Designing a minibinder against ribosomal protein uS10

The target was uS10, a protein of the small ribosomal subunit, from an unclassified member of the Halobacteriales; the sequence used may represent only one domain.

Target sequence: MTSVTKLTLSSGDRGTLDAVVSDIVSVVERKGADLRGPHTDPPTEYRVPRSKTLTGGGGRFSPWSYTVYTREMEIVGHEDAARVAATYEFPPKVHVEVELDRIHTAGSRNR

Starting binder, 65 residues: GRRVTFRSDEELIRAVRERARREPFYLVFVNRRGEPKRRVRLRKGPVSESELRIIVAIARSVARQ

Co-folded model of the target and the binder:
Amino acid sequence: MTSVTKLTLSSGDRGTLDAVVSDIVSVVERKGADLRGPHTDPPTEYRVPRSKTLTGGGGRFSPWSYTVYTREMEIVGHEDAARVAATYEFPPKVHVEVELDRIHTAGSRNR
Amino acid sequence: GRRVTFRSDEELIRAVRERARREPFYLVFVNRRGEPKRRVRLRKGPVSESELRIIVAIARSVARQ
């Protein structure tokens, strides 16, 4: 039975998100861990319903919206790499969910 | 439910093992200001020593934030 550590990272700031992901990938790979991903999930767009504005300045405003970007990665085994990734000090604008799971690997049993 | 404060790593480990035997669950780690900083999902079943060490490391890391 092999532990898997899944990180799901999301942010409205794509640049900050991708910088953090790159940093974690670099650390994990330098430790020689089995890394799956990072995978890019489809972005999620949130729209604020248009409200009447009183601006008479002739400017045009689109409905307010923002986009949330999401990346997923899995670290298979390798406790030290998983620990470093899970304890990374994420900037406030990056949200993180950690999932700890277990998998059976073919050939992990020695009889 | 009630917020549970653990006095030691051993109490946290014991609680995690007990709960994981019954059901999948989330741990939400909050800093000293009460801000949630990490959410950890655990599936039902035995929790390995490796997983427990990661959980304790997260708890200590969040406490410093």

The site combined an exposed β-strand edge, around the target's Val96 to Leu100, with a neighboring helix carrying Glu79, Arg83, Ala86 and Thr87. The starting binder paired its second strand with that edge and laid its second helix against the target's helix. Every structure and outcome described here was computed, and none was measured. Each candidate was made by editing the binder of the incumbent, the best design up to that point, and was compared with it.

1. A57L produced a large predicted loss. In the binder's second helix, Ala57 had rested against the target's Arg83, and with leucine there the complex could no longer be modelled reliably. The helices probably approached too closely to admit a bulky branched side chain. The starting design remained the incumbent.

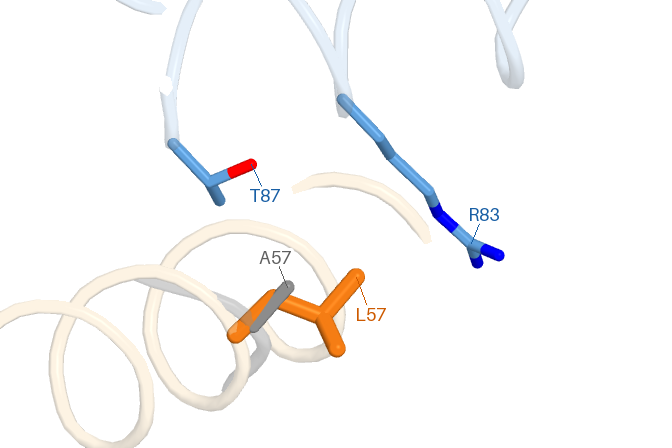
A57L near the target's Arg83 and Thr87, with the old side chain gray, the new one orange and target residues blue, as in all the close-ups. Each close-up shows one of several predicted models, with close polar atoms joined by dashes; the text goes by what most predictions agree on, which may be fewer bonds.

2. K37L+R38V+E51P came out ahead in the prediction and became the incumbent. On the binder's second strand, Leu37 grazed the target's Val94 and Val96, where lysine had made no steady contact. Val38 kept contact with the target's Phe90 but gave up arginine's other interactions, including hydrogen bonds to the Ala86 and Tyr88 backbone. Pro51, early in the binder's helix, stayed against the target's Leu100 without glutamate's salt bridge to Arg102. The binder's Arg39 gained backbone pairing with the target's Val96, although Leu42 and Pro46 of the binder lost contacts. Valine suits strands and proline can suit a helix's first turn, so better backbone organization was plausible, but no single edit could be credited.

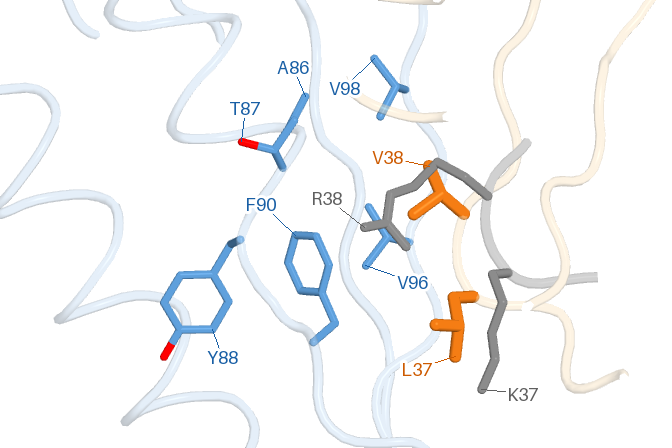
R38V and K37L with the target's Ala86, Thr87, Tyr88, Phe90, Val96 and Val98.

3. R39K left the modelled interaction essentially unchanged and was not kept. Lysine preserved this strand position's backbone hydrogen bonds to the target's Val96 and Val98 and its contact with Glu97, as might be expected of another long, positive side chain. A new hydrogen bond from the binder's Ser48 to the target's Arg102 brought no evident advantage.

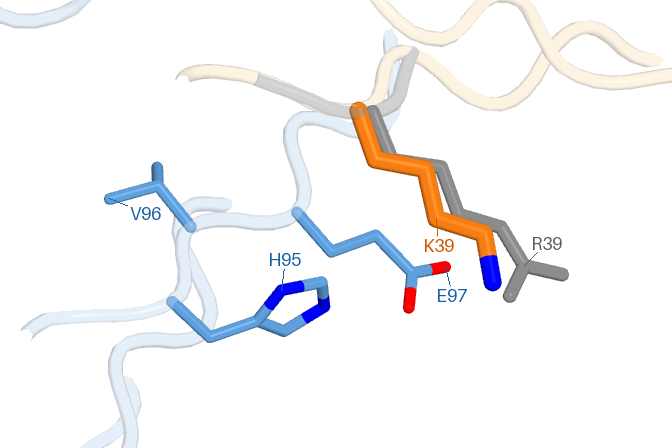
R39K beside the target's His95, Val96 and Glu97.

4. R53P was predicted to destabilize the complex severely and was dropped. The binder's Arg53 had formed a salt bridge with the target's Glu79; the proline variant had no dependable placement. Proline removed the charge and, this far into the helix, probably disrupted backbone hydrogen bonding too.

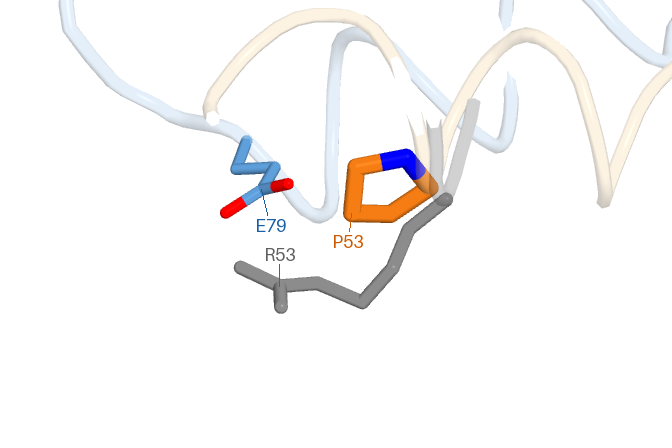
R53P and the target's Glu79.

5. S50K fell far behind in the prediction and was discarded. Ser50, at the start of the binder's helix, had hydrogen-bonded to the target's Glu79. Lysine touched that glutamate but formed no salt bridge, despite its complementary charge. The binder's Arg41 gained a salt bridge to the target's Glu99 while losing backbone pairing with Leu100. A short hydroxyl-bearing side chain apparently fitted better here.

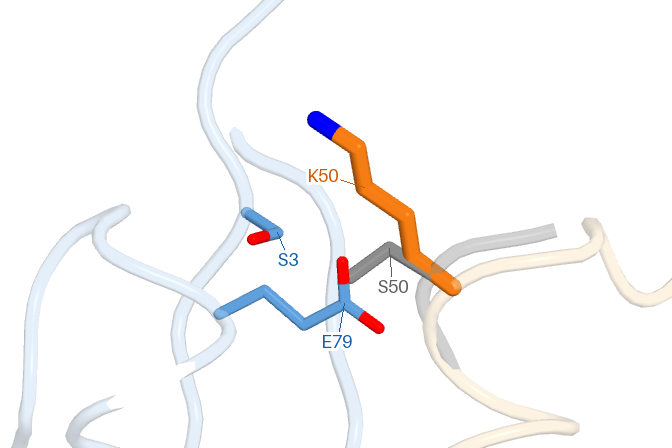
S50K with the target's Ser3 and Glu79.

6. V40N+S48T+I55T gave a large predicted loss and was set aside. The binder's Val40, on the strand, and Ile55, on the helix, had both contacted the target's Leu100, while Ser48, in a loop, only brushed Arg102. No credible binding arrangement emerged. Putting polar groups around a leucine was the likeliest cause, though the edits were not separated.

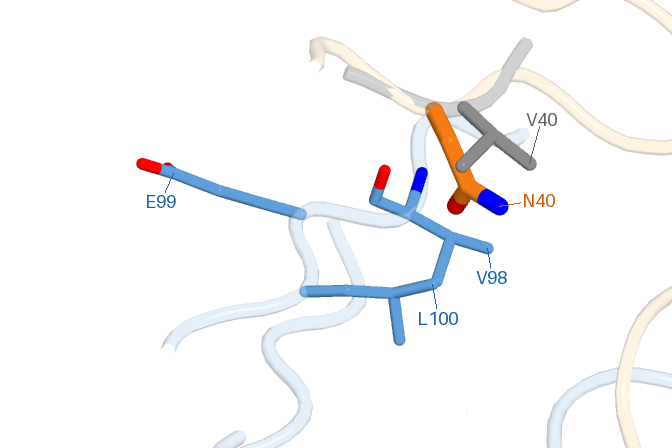
V40N, with the variant laid onto the earlier design's pose, near the target's Val98, Glu99 and Leu100.

7. With R41K+I54R+I58T, the modelled interaction became much weaker, and the incumbent stood. The binder's Arg41 had paired through its backbone with the target's Val98 and Leu100. On the binder's helix, Ile54 had nestled among the target's Glu79, Arg83 and Leu100, and Ile58 had covered Ala86. The variant's position was too uncertain to assign contacts. I suspect the two helix edits, which put charge and polarity into a hydrophobic contact surface, more than the conservative lysine.

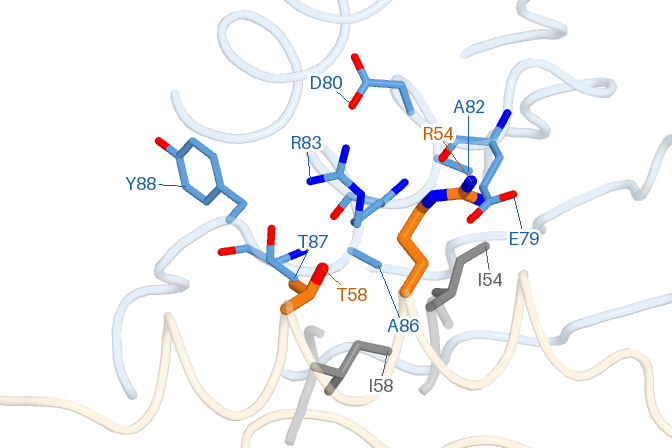
I54R and I58T, with the variant laid onto the earlier design's pose, facing the target's Glu79, Ala82, Arg83 and Ala86.

8. R41F made no appreciable difference to predicted binding and was not adopted. Phenylalanine on the binder's strand still lay against the target's Glu99 and paired with Val98, but the backbone bond to Leu100 disappeared. The binder's Tyr26 gained a hydrogen bond to the target's Glu97 as Arg39 lost contact with it. These shifts may have offset one another; positive charge at position 41 seemed dispensable.

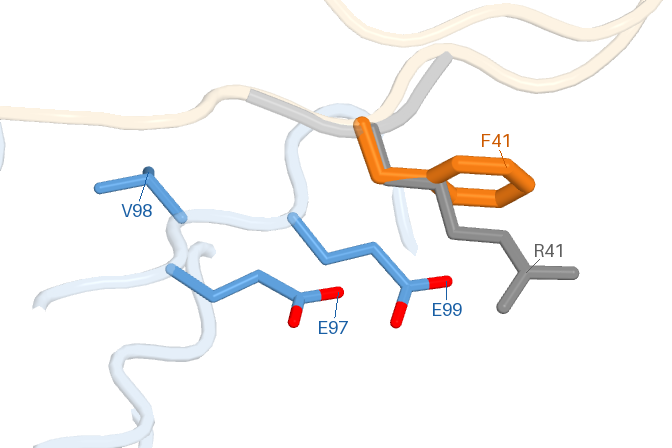
R41F over the target's Glu97, Val98 and Glu99.

9. L37Y+R43K+I58L came out behind in the prediction and was rejected. Tyr37 on the binder's strand reached the target's Phe90 and hydrogen-bonded to the Tyr88 and Phe90 backbone. Lys43, in the following loop, retained salt bridges to the target's Glu99 and Asp101, and Leu58 on the helix touched Thr87 as well as Ala86. However, the binder's Ser61 lost its hydrogen bond to the target's Thr87 backbone, and Gln65 lost contact with Glu89. The new contacts may have come at the cost of shifting the helix's far end.

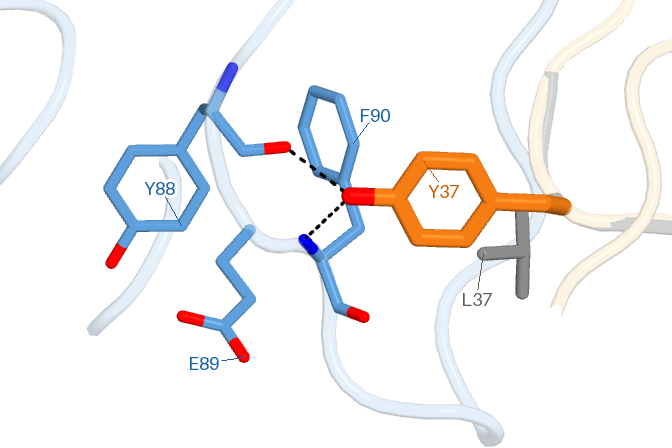
L37Y beside the target's Tyr88, Glu89 and Phe90.

10. V38R+A57S+Q65R was predicted to destabilize the complex and was not retained. Arg38 on the binder's strand recovered its hydrogen bonds to the target's Ala86 and Tyr88 backbone. Ser57 still met the target's Arg83, and the terminal Arg65 still met Glu89, but the binder's Ser61 again lost its bond to Thr87. Restoring arginine's hydrogen bonds was evidently insufficient in this combination.

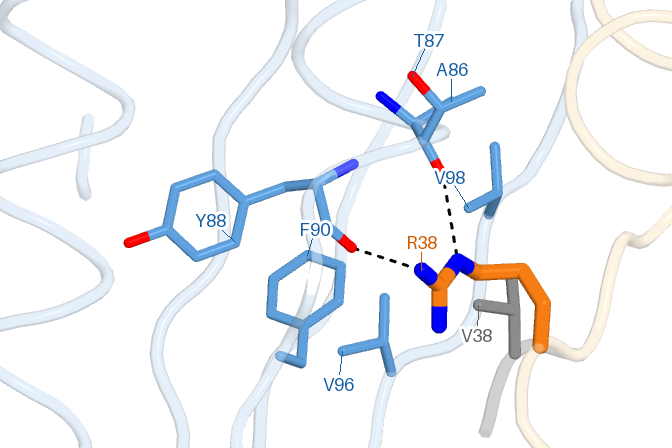
V38R with the target's Ala86, Thr87, Tyr88, Phe90, Val96 and Val98.

11. A57N weakened the modelled interaction, so alanine stayed. Asparagine maintained contact with the target's Arg83, while the binder's distant Arg43 lost its salt bridge to Glu99. Leucine, asparagine and serine had now all fared worse here, serine alongside other edits. That suggested a preference for a small, nonpolar, helix-favoring residue.

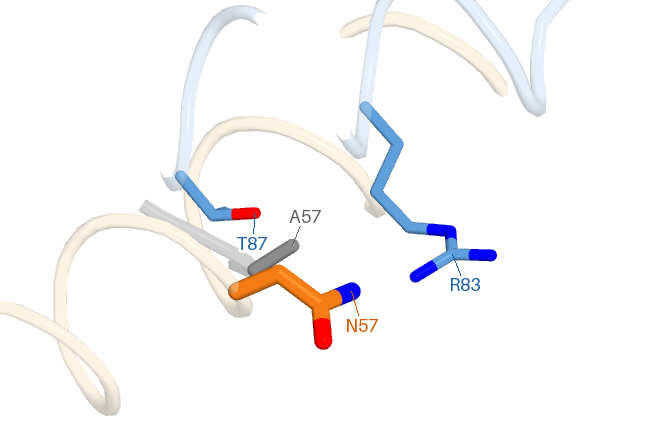
A57N near the target's Arg83 and Thr87.

12. P51L led to a large predicted loss and was abandoned. Near the start of the binder's helix, leucine added contacts with the target's Ser3 and Arg102 to the existing one with Leu100, while the binder's Val38 lost touch with Phe90. The contacts alone hardly explained the size of the loss; proline's compact, rigid ring may have helped seat the helix.

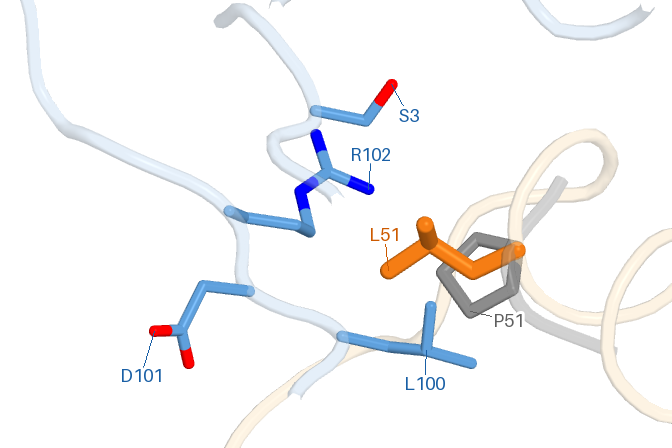
P51L among the target's Ser3, Leu100, Asp101 and Arg102.

13. Q65R was neutral in the prediction and was not carried forward. At the binder's C-terminus, arginine kept the contact with the target's Glu89 and added hydrogen bonds to the Thr87 and Tyr88 backbone, while the binder's Val38 lost its Phe90 contact. This result pointed toward V38R, A57S or their combination as the source of the loss in candidate 10.

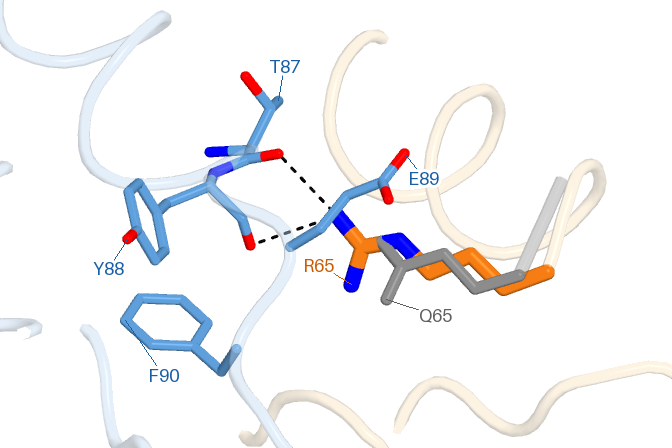
Q65R with the target's Thr87, Tyr88, Glu89 and Phe90.

14. L27Q produced a large predicted gain and became the incumbent. Neither leucine nor glutamine at this position in the binder's first strand made steady contact with the target. Elsewhere, the binder's Arg41 gained contact with the target's Glu97, Leu42 returned to Leu100, and Arg43 gained a hydrogen bond to the Asp101 backbone while losing its Glu99 salt bridge. The effect appeared indirect, perhaps through an adjustment of the binder's own sheet.

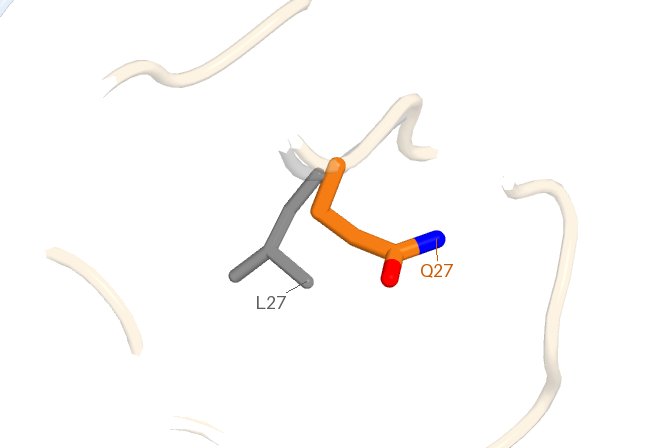
L27Q, with no target residue close enough to be drawn.

15. R39Q+V40I+I54F finished far behind in the prediction and was discarded. The binder's Arg39 had paired with the target's strand, and Val40 and Ile54 had both contacted Leu100. The variant could not be placed with confidence. Enlarging both hydrophobic residues may have crowded the space around that leucine, although losing arginine beside the target's Glu97 could also have contributed.

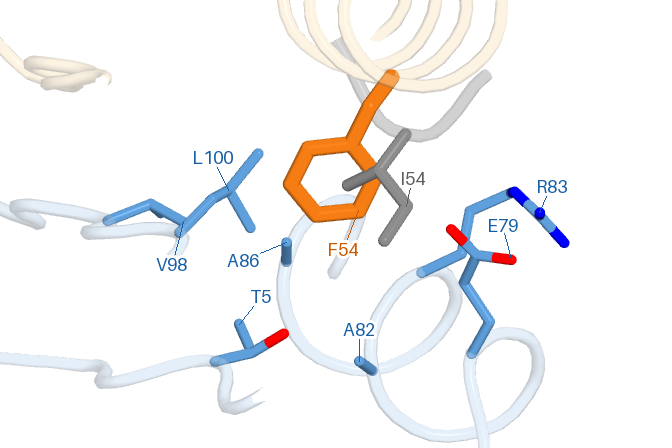
I54F among the target's Thr5, Glu79, Ala82, Arg83, Ala86, Val98 and Leu100.

16. L42M+P51R+I54M made the modelled interaction much weaker and was not kept. Met42 on the binder's strand retained contact with the target's Leu100. On the helix, Met54 kept the target's Arg83 and Leu100 but traded Glu79 for Ala82, while Arg51 added hydrogen bonds to Val4 and Thr5 and a salt bridge to Glu79. The binder's Ser50 lost its bond to that glutamate, and Arg43 its bond to the target's Asp101 backbone. As with P51L, a longer replacement for proline reached more of the target without a predicted benefit, though the methionines could have shared responsibility.

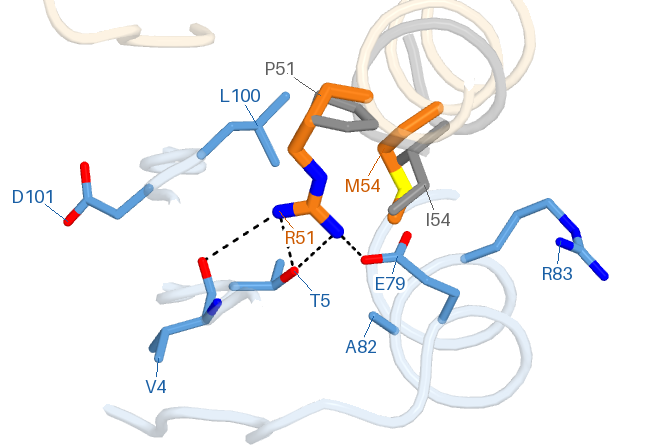
I54M and P51R with the target's Val4, Thr5, Glu79, Ala82, Arg83, Leu100 and Asp101.

The best design overall was candidate 14, carrying L27Q+K37L+R38V+E51P. It came out far ahead of the start in the prediction, with a confidently modelled interface.

Final sequence: GRRVTFRSDEELIRAVRERARREPFYQVFVNRRGEPLVRVRLRKGPVSESPLRIIVAIARSVARQ

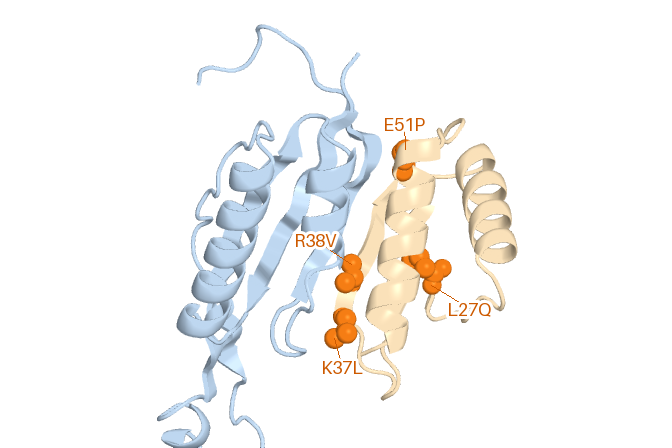
The whole final complex, with the target pale blue, the binder pale orange and side chains differing from the start as orange spheres.

Against this target, the predictions favored a strand that paired through binder positions 39 and 41 with the target's Val96, Val98 and Leu100. The side chains there had some freedom, with lysine tolerated at 39 and phenylalanine at 41. Around the target's Leu100, the favored binder residues were the nonpolar Val40, Leu42, Pro51, Ile54 and Ile55, with Ile58 covering the target's Ala86 and Val38 meeting Phe90. Much of the evidence for these came from combined edits.

Along the helix, the predictions favored a short hydrogen-bonding Ser50 and a positive Arg53 facing the target's Glu79, a small Ala57 against Arg83, and an intact bond from the binder's Ser61 to the target's Thr87. Away from the interface, they preferred glutamine to leucine at binder position 27. They disfavored bulk at 50, 51 and 57, proline at 53, and combinations that made the hydrophobic patch polar or crowded. Added contacts alone were a poor guide to predicted binding, especially when existing ones were displaced.